# Mutating a nanobody against a PqqD family protein

Target, a PqqD family protein (possibly one domain of it) from unclassified Elusimicrobiota: MKIKRNNKLPWRVIDDTVYIVNPASSYLYSLNPLGRRIWDLISKPVTLEFIIDKLYSEYDVDKETLKDDIEEFFRIMGTHHLIAN

Starting binder, a 124-residue nanobody numbered sequentially along its chain: QVQLQESGGGLVQAGGSLRLSCAASGRTFILYDMGWFRQAPGKEREFVAAVNGNGGNTYYADSVKGRFTISRDNAKNTVFLQMNSLKPEDTAVYYCAGNLLGVLDGGASGDWYWGKGTQVTVSS

Computed backbone of the complex, before any changes:
């Protein structure tokens, strides 16, 4: 299964932070720099495994811990309708 | 899930200072925005301060602006709260907290992961 941005949502980058507006809610969402990197990676449809492998190659982090955090990150993103598949 | 352990609490006189630390383990720290909340006896837990993953954006409750400073050391997986000019009203259990997605309502709508808390008591 591939993950991509919800292309219906406006967003912009300010000072290395991604800000995303969901017009269906009253909320403005923000992604820190690592979340921004993930946002860049899902500009086109990609697999979860690709994202984990890419971030593991770029950051000095434990792969199993990263996998758990990335899975949780996308669960939360899905809850707020920020991603599509 | 992220494991959070606070330290640095204690008893201090009004006008004094304390520095709280929170060590994070078991998770990819830089993915998390970090914050501090506090809860006084008989009151609801309230937001104190937050900092995003790279330390670039900070937010403070009005009641602590100018007195408290949040910071983080990503190399040590640690977040700090420097508390200056302490008042008796600052007496509370202080909780370290982590969040994977920022919401610009002070984080109230986010799914926070909580530490165990550390007691801060400010005597007059």
């Amino acid at each position: 299964m591939k993950i991509k941005r919800n292309n219906k949502l406006p967003w912009r980058v300010i000072d290395d932070t991604v800000y995303i507006v969901n017009p269906a809610s009253s909320y403005l969402y923000s992604l820190n720099p690592l979340g921004r990197r993930i946002w860049d990676l899902i500009s086109k449809p990609v697999t979860l495994e690709f994202i984990i492998d890419k971030l593991y190659s770029e950051y000095d982090v434990d792969k199993e811990t990263l996998k758990d955090d990335i899975e949780e990150f996308f669960r939360i993103m899905g809850t707020h309708h920020l991603i599509a598949n | 899930q992220v494991q959070l352990q606070e330290s640095g609490g204690g008893l201090v006189q009004a006008g004094g200072s304390l520095r709280l630390s929170c060590a994070a383990s078991g998770r990819t720290f830089i993915l998390y925005d970090m914050g501090w909340f506090r809860q006084a006896p008989g009151k609801e837990r309230e937001f104190v301060a937050a900092v995003n993953g790279n330390g670039g954006n900070t937010y403070y409750a009005d009641s602590v602006k100018g007195r408290f400073t949040i910071s983080r050391d990503n190399a040590k997986n640690t977040v700090f709260l420097q508390m200056n000019s302490l008042k008796p009203e600052d007496t509370a259990v202080y909780y370290c907290a982590g969040n994977l997605l920022g919401v610009l309502d002070g984080g109230a709508s986010g799914d926070w992961y909580w530490g165990k808390g550390t007691q801060v008591t400010v005597s007059s």

The site on the target combined a strand region, including Tyr27 to Ser30, with the loop residue Asn32 and a helical surface bearing Leu34, Asp69, Glu72, Phe73, Ile76 and His80. The binder's CDR1 lay against Asn32, Leu34 and Asp69, its CDR3 reached from the helical surface to the strand, and CDR2 touched the edge of the site.

All structures and changes in binding were computed from modelled interfaces, not measured. Each round mutated the incumbent, the best binder up to that point.

## Round 1: Gly102Gln

Gly102Gln, in CDR3, came out ahead in the prediction and became the incumbent. Both residues made the same backbone-to-backbone hydrogen bond with target Ser30, so the contacts did not explain the gain. Replacing a flexible glycine may have steadied the loop.

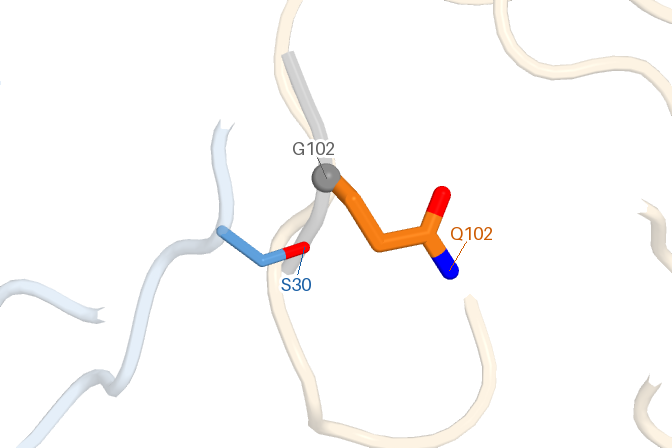
Gly102Gln beside target Ser30, with the old side chain in gray, the new one in orange and target residues in blue. Throughout, dashed lines are the polar contacts of just the one model drawn; some don't hold up in repeat predictions, and the text doesn't count them.

## Round 2: Asn54Gly and Leu101Gly

With Asn54Gly and Leu101Gly, predicted affinity fell sharply, and the incumbent stood. In CDR2, position 54 lost contact with target Pro33. In CDR3, Leu101 had nestled among target Tyr29, Ile76, His80 and Leu82, whereas glycine offered only a backbone hydrogen bond to target Asn32. Binder Gln102 also left target Ser30 for Phe73 and Ile76. Emptying a hydrophobic patch was the likelier cause, though neither mutation was tested alone.

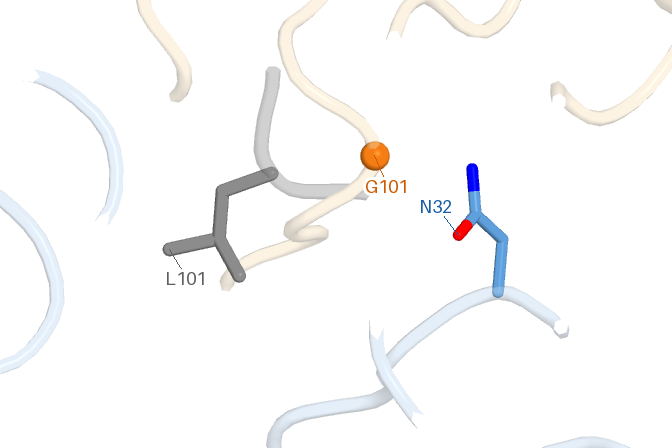
Leu101Gly near target Asn32, with the old binder superimposed on the new pose.

## Round 3: Asp111Trp

Asp111Trp was expected to reduce affinity and was dropped. In the incumbent, this CDR3 aspartate only grazed target Ile76, and tryptophan found no lasting partner. Elsewhere, binder Leu101 gained contact with target Leu31 while binder Asn54 left target Pro33. These small shifts gave no clear reason for the decline.

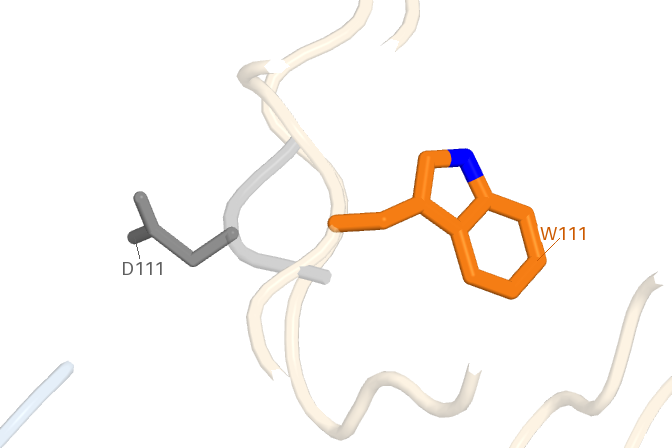
Asp111Trp, with the old binder superimposed on the new pose and no target residue near enough to draw.

## Round 4: Leu31Gln

Predicted binding was much weaker with Leu31Gln, which was discarded. This CDR1 leucine had rested against target Leu34 and Asp69 while its backbone hydrogen-bonded to target Asn32. The variant could not be placed reliably on the target. A polar amide probably suited this partly hydrophobic niche poorly.

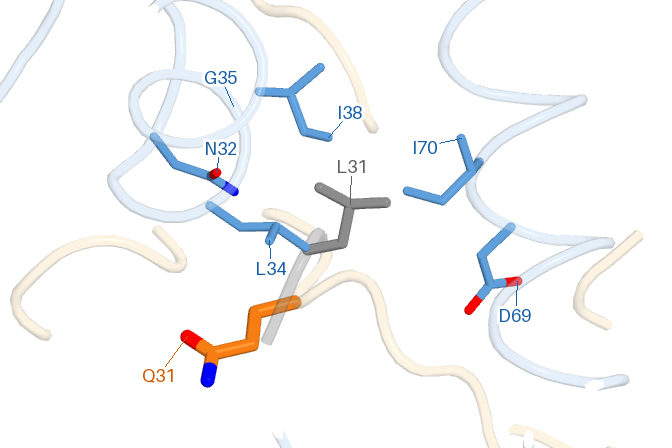
Leu31Gln among target Asn32, Leu34, Gly35, Ile38, Asp69 and Ile70.

## Round 5: Ile30Val, Leu31Tyr and Tyr32Phe

Ile30Val, Leu31Tyr and Tyr32Phe together came out far behind in the prediction and were not kept. The variant's pose was too uncertain for contacts to be read. Valine shortened a side chain that had touched target Leu34 and Tyr59, tyrosine added bulk at position 31, and phenylalanine lacked the hydroxyl for hydrogen bonding to target Asp69. Any of these could have contributed.

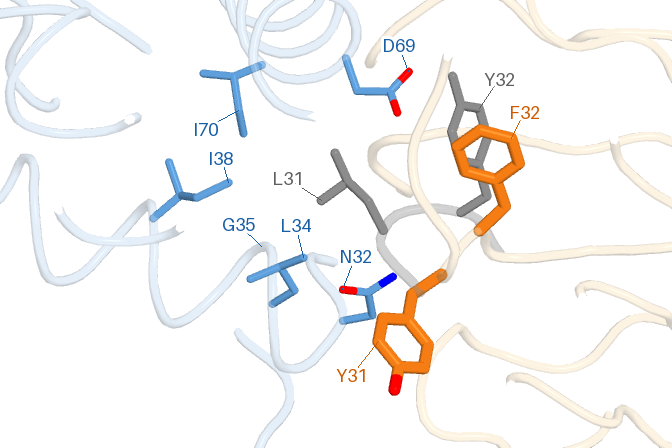
Leu31Tyr and Tyr32Phe near target Asn32, Leu34 and Asp69, with the variant superimposed on the earlier design's pose.

## Round 6: Leu31Asn

Leu31Asn lowered predicted affinity steeply, leaving the incumbent in place. As with glutamine, no dependable pose emerged. Asparagine is close to leucine in size, which suggested that the niche beside target Leu34 needed a nonpolar side chain as well as a good fit.

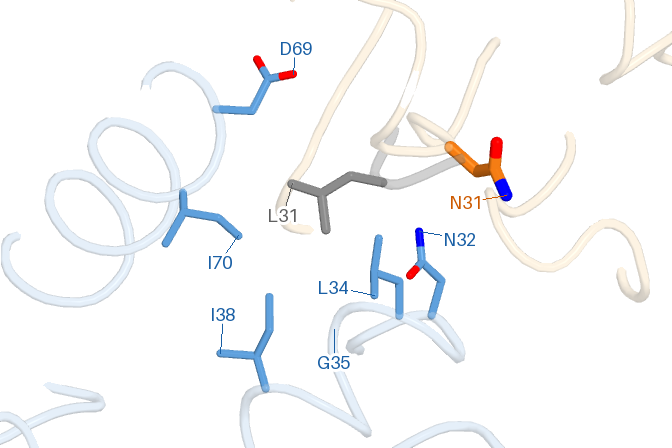
Leu31Asn near target Asn32, Leu34, Ile38 and Asp69, with the variant superimposed on the earlier design's pose.

## Round 7: Arg27Met and Leu104Tyr

Arg27Met and Leu104Tyr were expected to enhance affinity greatly, and both were carried forward. In CDR1, methionine gave up arginine's salt bridge to target Asp69 and only brushed that residue and Thr65. Binder Tyr113 also lost its hydrogen bond to target Glu72.

In CDR3, Tyr104 kept the backbone pairing with target Leu28, exchanged contact with Tyr19 for Tyr29, and added a hydrogen bond to Ser30. A broad ring plausibly covered the strand well, but this round could not divide the credit.

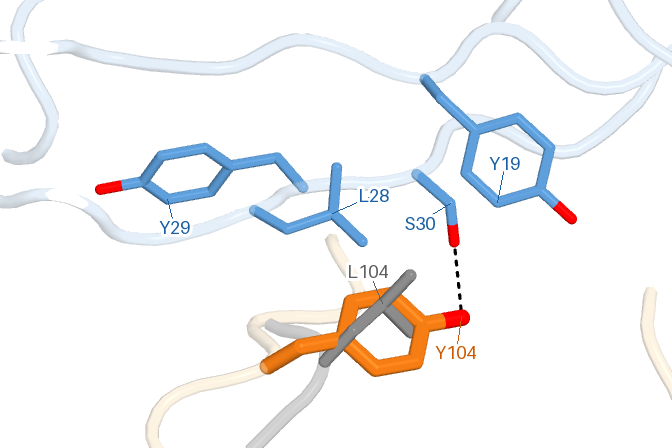
Leu104Tyr against target Tyr19, Leu28, Tyr29 and Ser30.

## Round 8: Met27Arg and Gly107Ser

After Met27Arg and Gly107Ser, predicted binding was far weaker, so the incumbent remained. Arginine restored the salt bridge to target Asp69, and binder Tyr113 regained its bond to target Glu72. Position 107 in CDR3 had no persistent contact with either residue in place. The added polar contacts did not account for the loss, which could have come from either mutation.

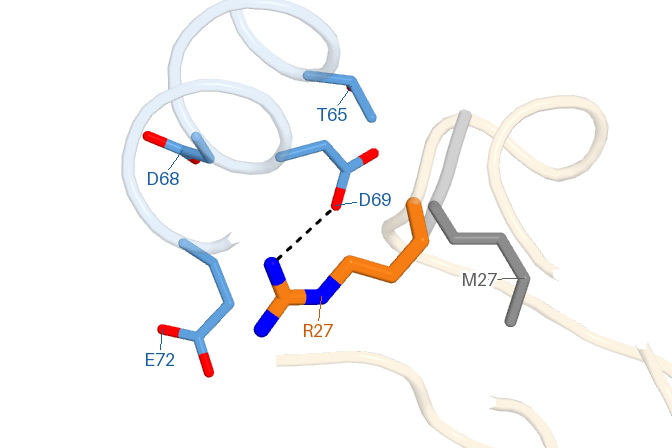
Met27Arg near target Thr65, Asp68, Asp69 and Glu72.

## Round 9: Tyr104Phe and Asp105Ser

Tyr104Phe with Asp105Ser left predicted affinity essentially unchanged, and neither was adopted. Phenylalanine retained its backbone pairing and packing with target Leu28 but lost the contacts with Tyr29 and Ser30. Serine touched target Tyr27 just as aspartate had. Neither the hydroxyl at 104 nor the charge at 105 appeared essential.

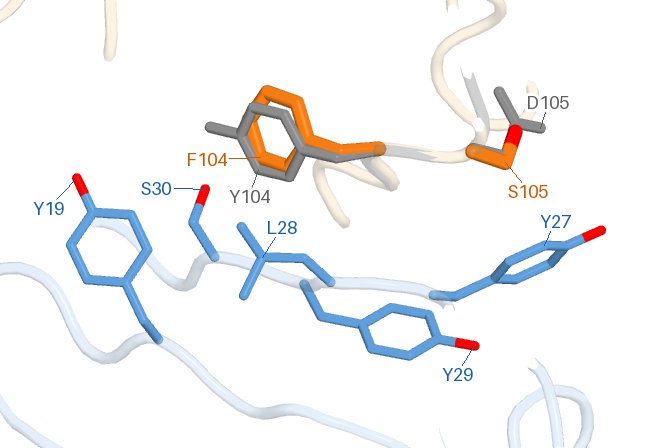
Tyr104Phe and Asp105Ser beside target Tyr19 and Tyr27 to Ser30.

## Round 10: Tyr32Trp, Leu100Pro and Gln102Leu

The combination of Tyr32Trp, Leu100Pro and Gln102Leu caused a large fall in predicted affinity and was set aside. Tryptophan still touched target Asp69, but without a hydrogen bond. Proline kept target Ile76 while losing Glu72 and Phe73, and Leu102 no longer paired with the backbone of target Ser30. Proline may have distorted CDR3, although all three sites lost interactions. New CDR2 contacts with target Pro33 and Tyr59 did not compensate.

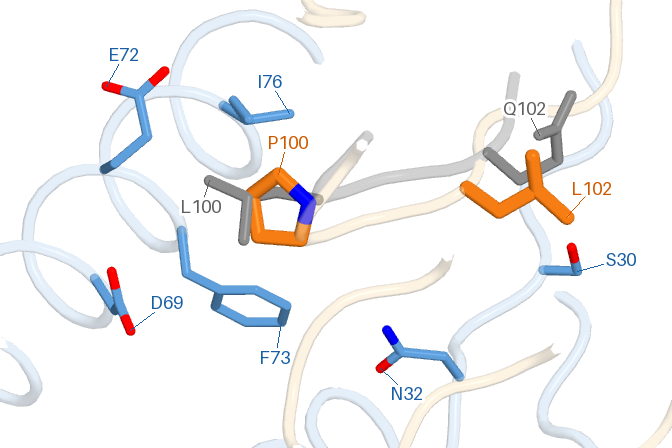
Gln102Leu and Leu100Pro near target Ser30, Glu72, Phe73 and Ile76.

## Round 11: Ile30Leu, Asp33Asn and Gly55Glu

Predicted affinity rose with Ile30Leu, Asp33Asn and Gly55Glu, and this variant became the incumbent. Binder Leu30 stayed against target Tyr59, lost Leu34 and made a backbone hydrogen bond to Asn32. Its neighbor Leu31 gained contact with target Phe73. Binder Asn33 preserved the hydrogen bond to target Asn32, while position 55 in CDR2 remained without a stable partner. CDR1 may have seated better, but no single mutation could be credited.

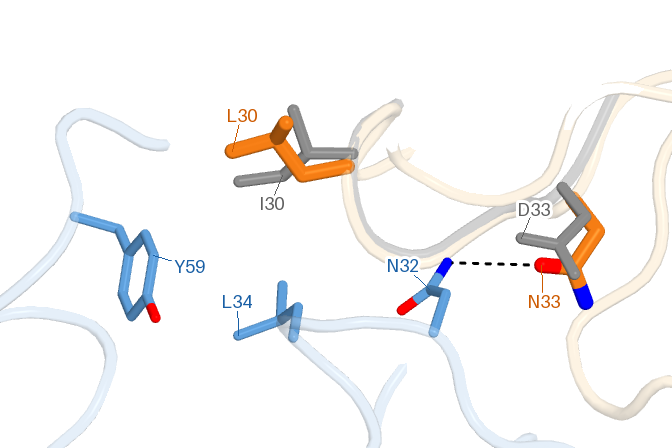
Ile30Leu and Asp33Asn beside target Asn32, Leu34 and Tyr59.

## Round 12: Tyr32Gly, Asn33Gln and Leu100Ile

Tyr32Gly, Asn33Gln and Leu100Ile came out behind in the prediction and were rejected. Glycine lost tyrosine's packing and hydrogen bond with target Asp69, and the longer glutamine failed to keep the bond to target Asn32. Isoleucine traded target Ile76 for Asp69, while binder Leu101 slipped from target His80 and Leu82. Both loops seemed to have loosened, despite added contacts from binder Met27 and Thr28.

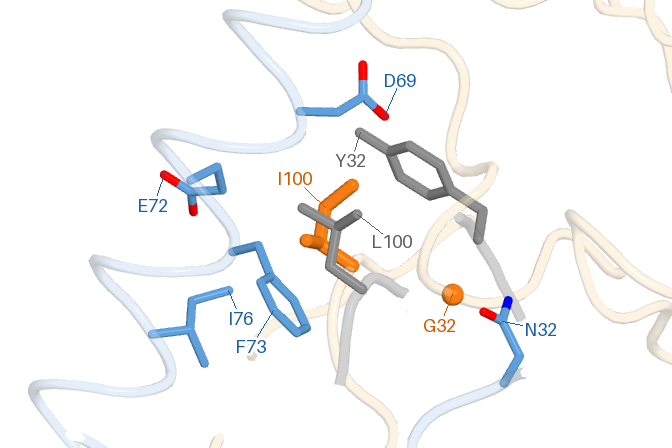
Leu100Ile and Tyr32Gly near target Asn32, Asp69, Glu72, Phe73 and Ile76.

## Round 13: Thr28Gly, Leu31Ile and Tyr32Leu

Thr28Gly, Leu31Ile and Tyr32Leu were expected to reduce affinity severely, and the incumbent was retained. Binder Thr28 had touched target Val61 and hydrogen-bonded to Asp69 through both backbone and side chain, whereas glycine merely skimmed the surface. Isoleucine kept target Asn32, Leu34 and Phe73 but lost Asp69, as did leucine at position 32. Dismantling the network around that carboxylate probably explained much of the result.

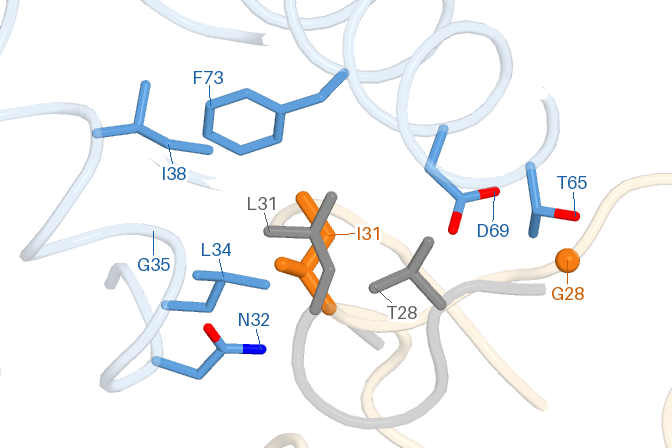
Leu31Ile and Thr28Gly near target Asn32, Leu34, Thr65, Asp69 and Phe73.

## Round 14: Leu30Tyr and Tyr104Gln

Predicted binding was weaker with Leu30Tyr and Tyr104Gln, so neither was kept. Tyrosine at 30 reproduced leucine's contacts with target Asn32 and Tyr59. Glutamine held on to target Leu28 but lost Tyr29 and Ser30, and binder Val103 left target His80. Removal of the ring at 104 may have mattered, though phenylalanine had shed the same strand contacts in round 9 without a penalty.

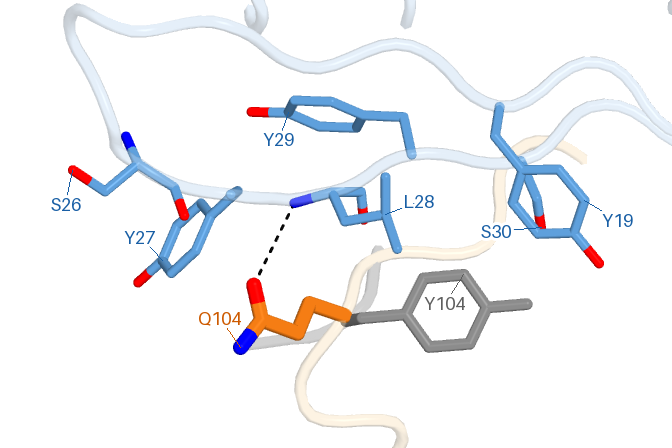
Tyr104Gln against target Tyr19 and Ser26 to Ser30.

## Round 15: Tyr104Trp

Tyr104Trp came out about level in the prediction, and tyrosine stayed. Tryptophan kept the backbone pairing with target Leu28, lay against Leu28 and Tyr29, and hydrogen-bonded to Ser30, though it no longer packed there. The strand apparently had room for a larger ring without rewarding it.

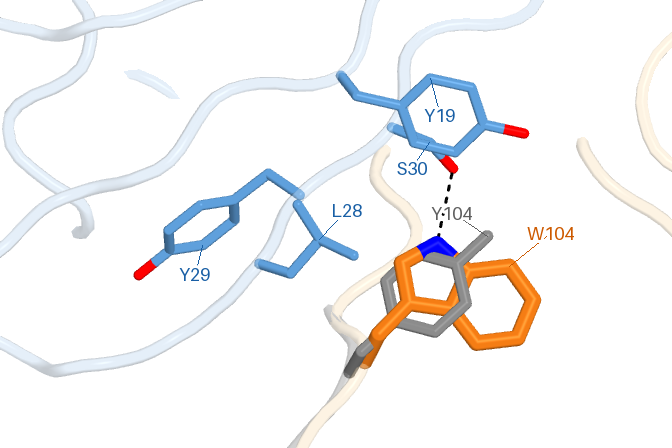
Tyr104Trp beside target Tyr19, Leu28, Tyr29 and Ser30.

## Round 16: Tyr104Phe

Tyr104Phe alone made little difference to predicted affinity and did not displace the incumbent. The ring covered target Leu28, Tyr29 and Ser30, and the backbone pairing persisted. Only the hydrogen bond to Ser30 disappeared, which implied that it contributed little.

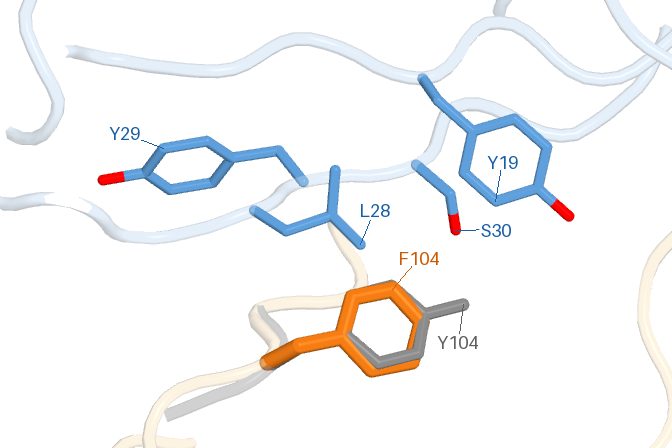
Tyr104Phe beside target Tyr19, Leu28, Tyr29 and Ser30.

## Round 17: Met27Lys

With Met27Lys, predicted affinity fell, and methionine was kept. Lysine formed a salt bridge to target Asp69, and binder Tyr113 bonded to target Glu72, as had happened with arginine. The contacts alone did not explain the decline. One possibility was that stripping water from the charges cost more than pairing them returned, especially as binder Thr28 and Tyr32 already engaged that aspartate.

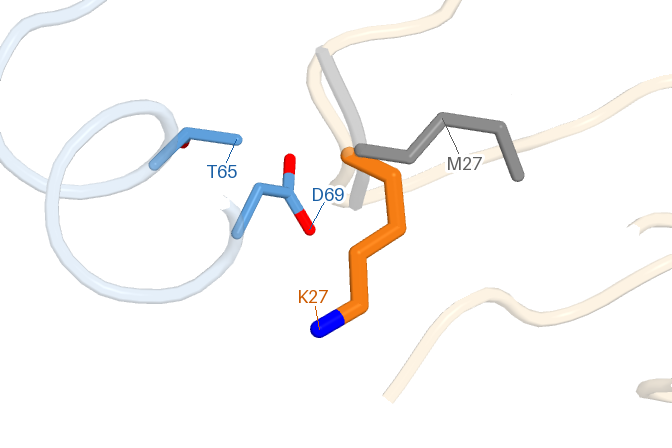
Met27Lys near target Thr65 and Asp69.

## Round 18: Met27Arg and Asp105Trp

Met27Arg paired with Asp105Trp came out well behind in the prediction and was dropped. The salt bridge to target Asp69 and the bond from binder Tyr113 to target Glu72 returned again, while position 105 moved from target Tyr27 to Leu28. Tryptophan's share was unknown, but the result fitted rounds 8 and 17 in disfavoring a positive charge at 27.

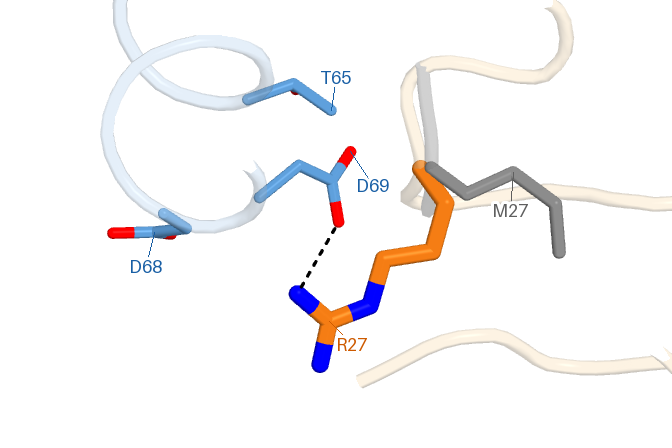
Met27Arg near target Thr65, Asp68 and Asp69.

## Round 19: Leu31Asp, Asn33Asp and Leu101Phe

Leu31Asp, Asn33Asp and Leu101Phe gave much weaker predicted binding and were not adopted. No trustworthy pose was obtained. Aspartate at 31 would have put a negative charge beside target Leu34, Phe73 and the like-charged Asp69, making it the likeliest cause given rounds 4 and 6. The effects of restoring aspartate at 33 and enlarging 101 could not be separated from it.

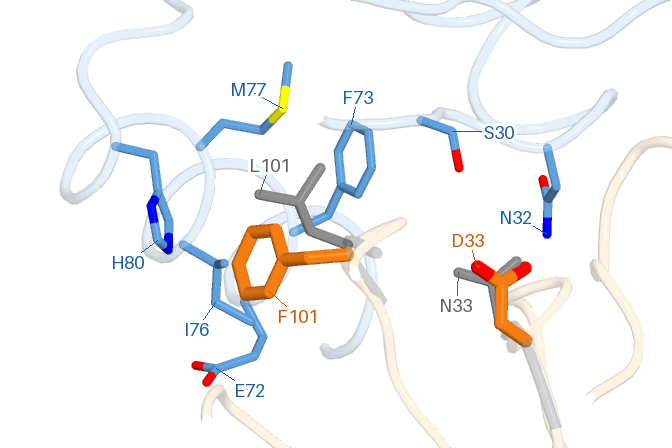
Leu101Phe and Asn33Asp near target Ser30, Asn32, Phe73, Ile76 and His80, with the variant superimposed on the earlier design's pose.

## The best design and what the target favored

The best design was the variant from round 11, carrying Arg27Met, Ile30Leu, Asp33Asn, Gly55Glu, Gly102Gln and Leu104Tyr. Its predicted binding was far stronger than that of the starting nanobody, and its interface was modelled with confidence.

Final sequence: QVQLQESGGGLVQAGGSLRLSCAASGMTFLLYNMGWFRQAPGKEREFVAAVNGNEGNTYYADSVKGRFTISRDNAKNTVFLQMNSLKPEDTAVYYCAGNLLQVYDGGASGDWYWGKGTQVTVSS

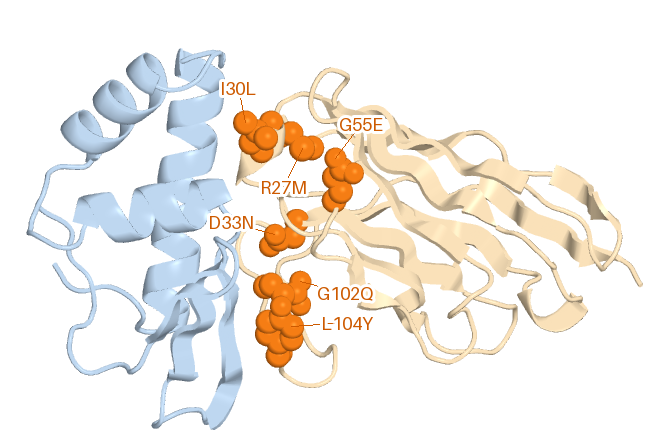
The final complex, with the target in pale blue, the binder in pale orange and side chains that differ from the start as orange spheres.

In CDR1, the predictions favored leucine at 31, set against target Leu34 and Phe73. Around it, binder Thr28 and Tyr32 supplied hydroxyls to target Asp69, while binder Asn33 and the backbone at 30 and 31 bonded to target Asn32. Position 27 did better with neutral methionine than with a basic residue.

In CDR3, they favored leucines at 100 and 101 over the hydrophobic surface around target Phe73 and Ile76, although these were changed only in combinations. Backbone pairing from binder positions 102 and 104 to target Ser30 and Leu28 held the loop along the strand. Glutamine was preferred to glycine at 102, and tyrosine, phenylalanine and tryptophan served about equally at 104.

The clearest changes to avoid were polar residues at binder position 31 and a positive charge at 27, even when it formed a salt bridge. The predictions also disfavored tryptophan at 111 and combinations that removed the hydrogen bonds to target Asp69 or put glycine or proline in place of the CDR3 leucines at 100 and 101.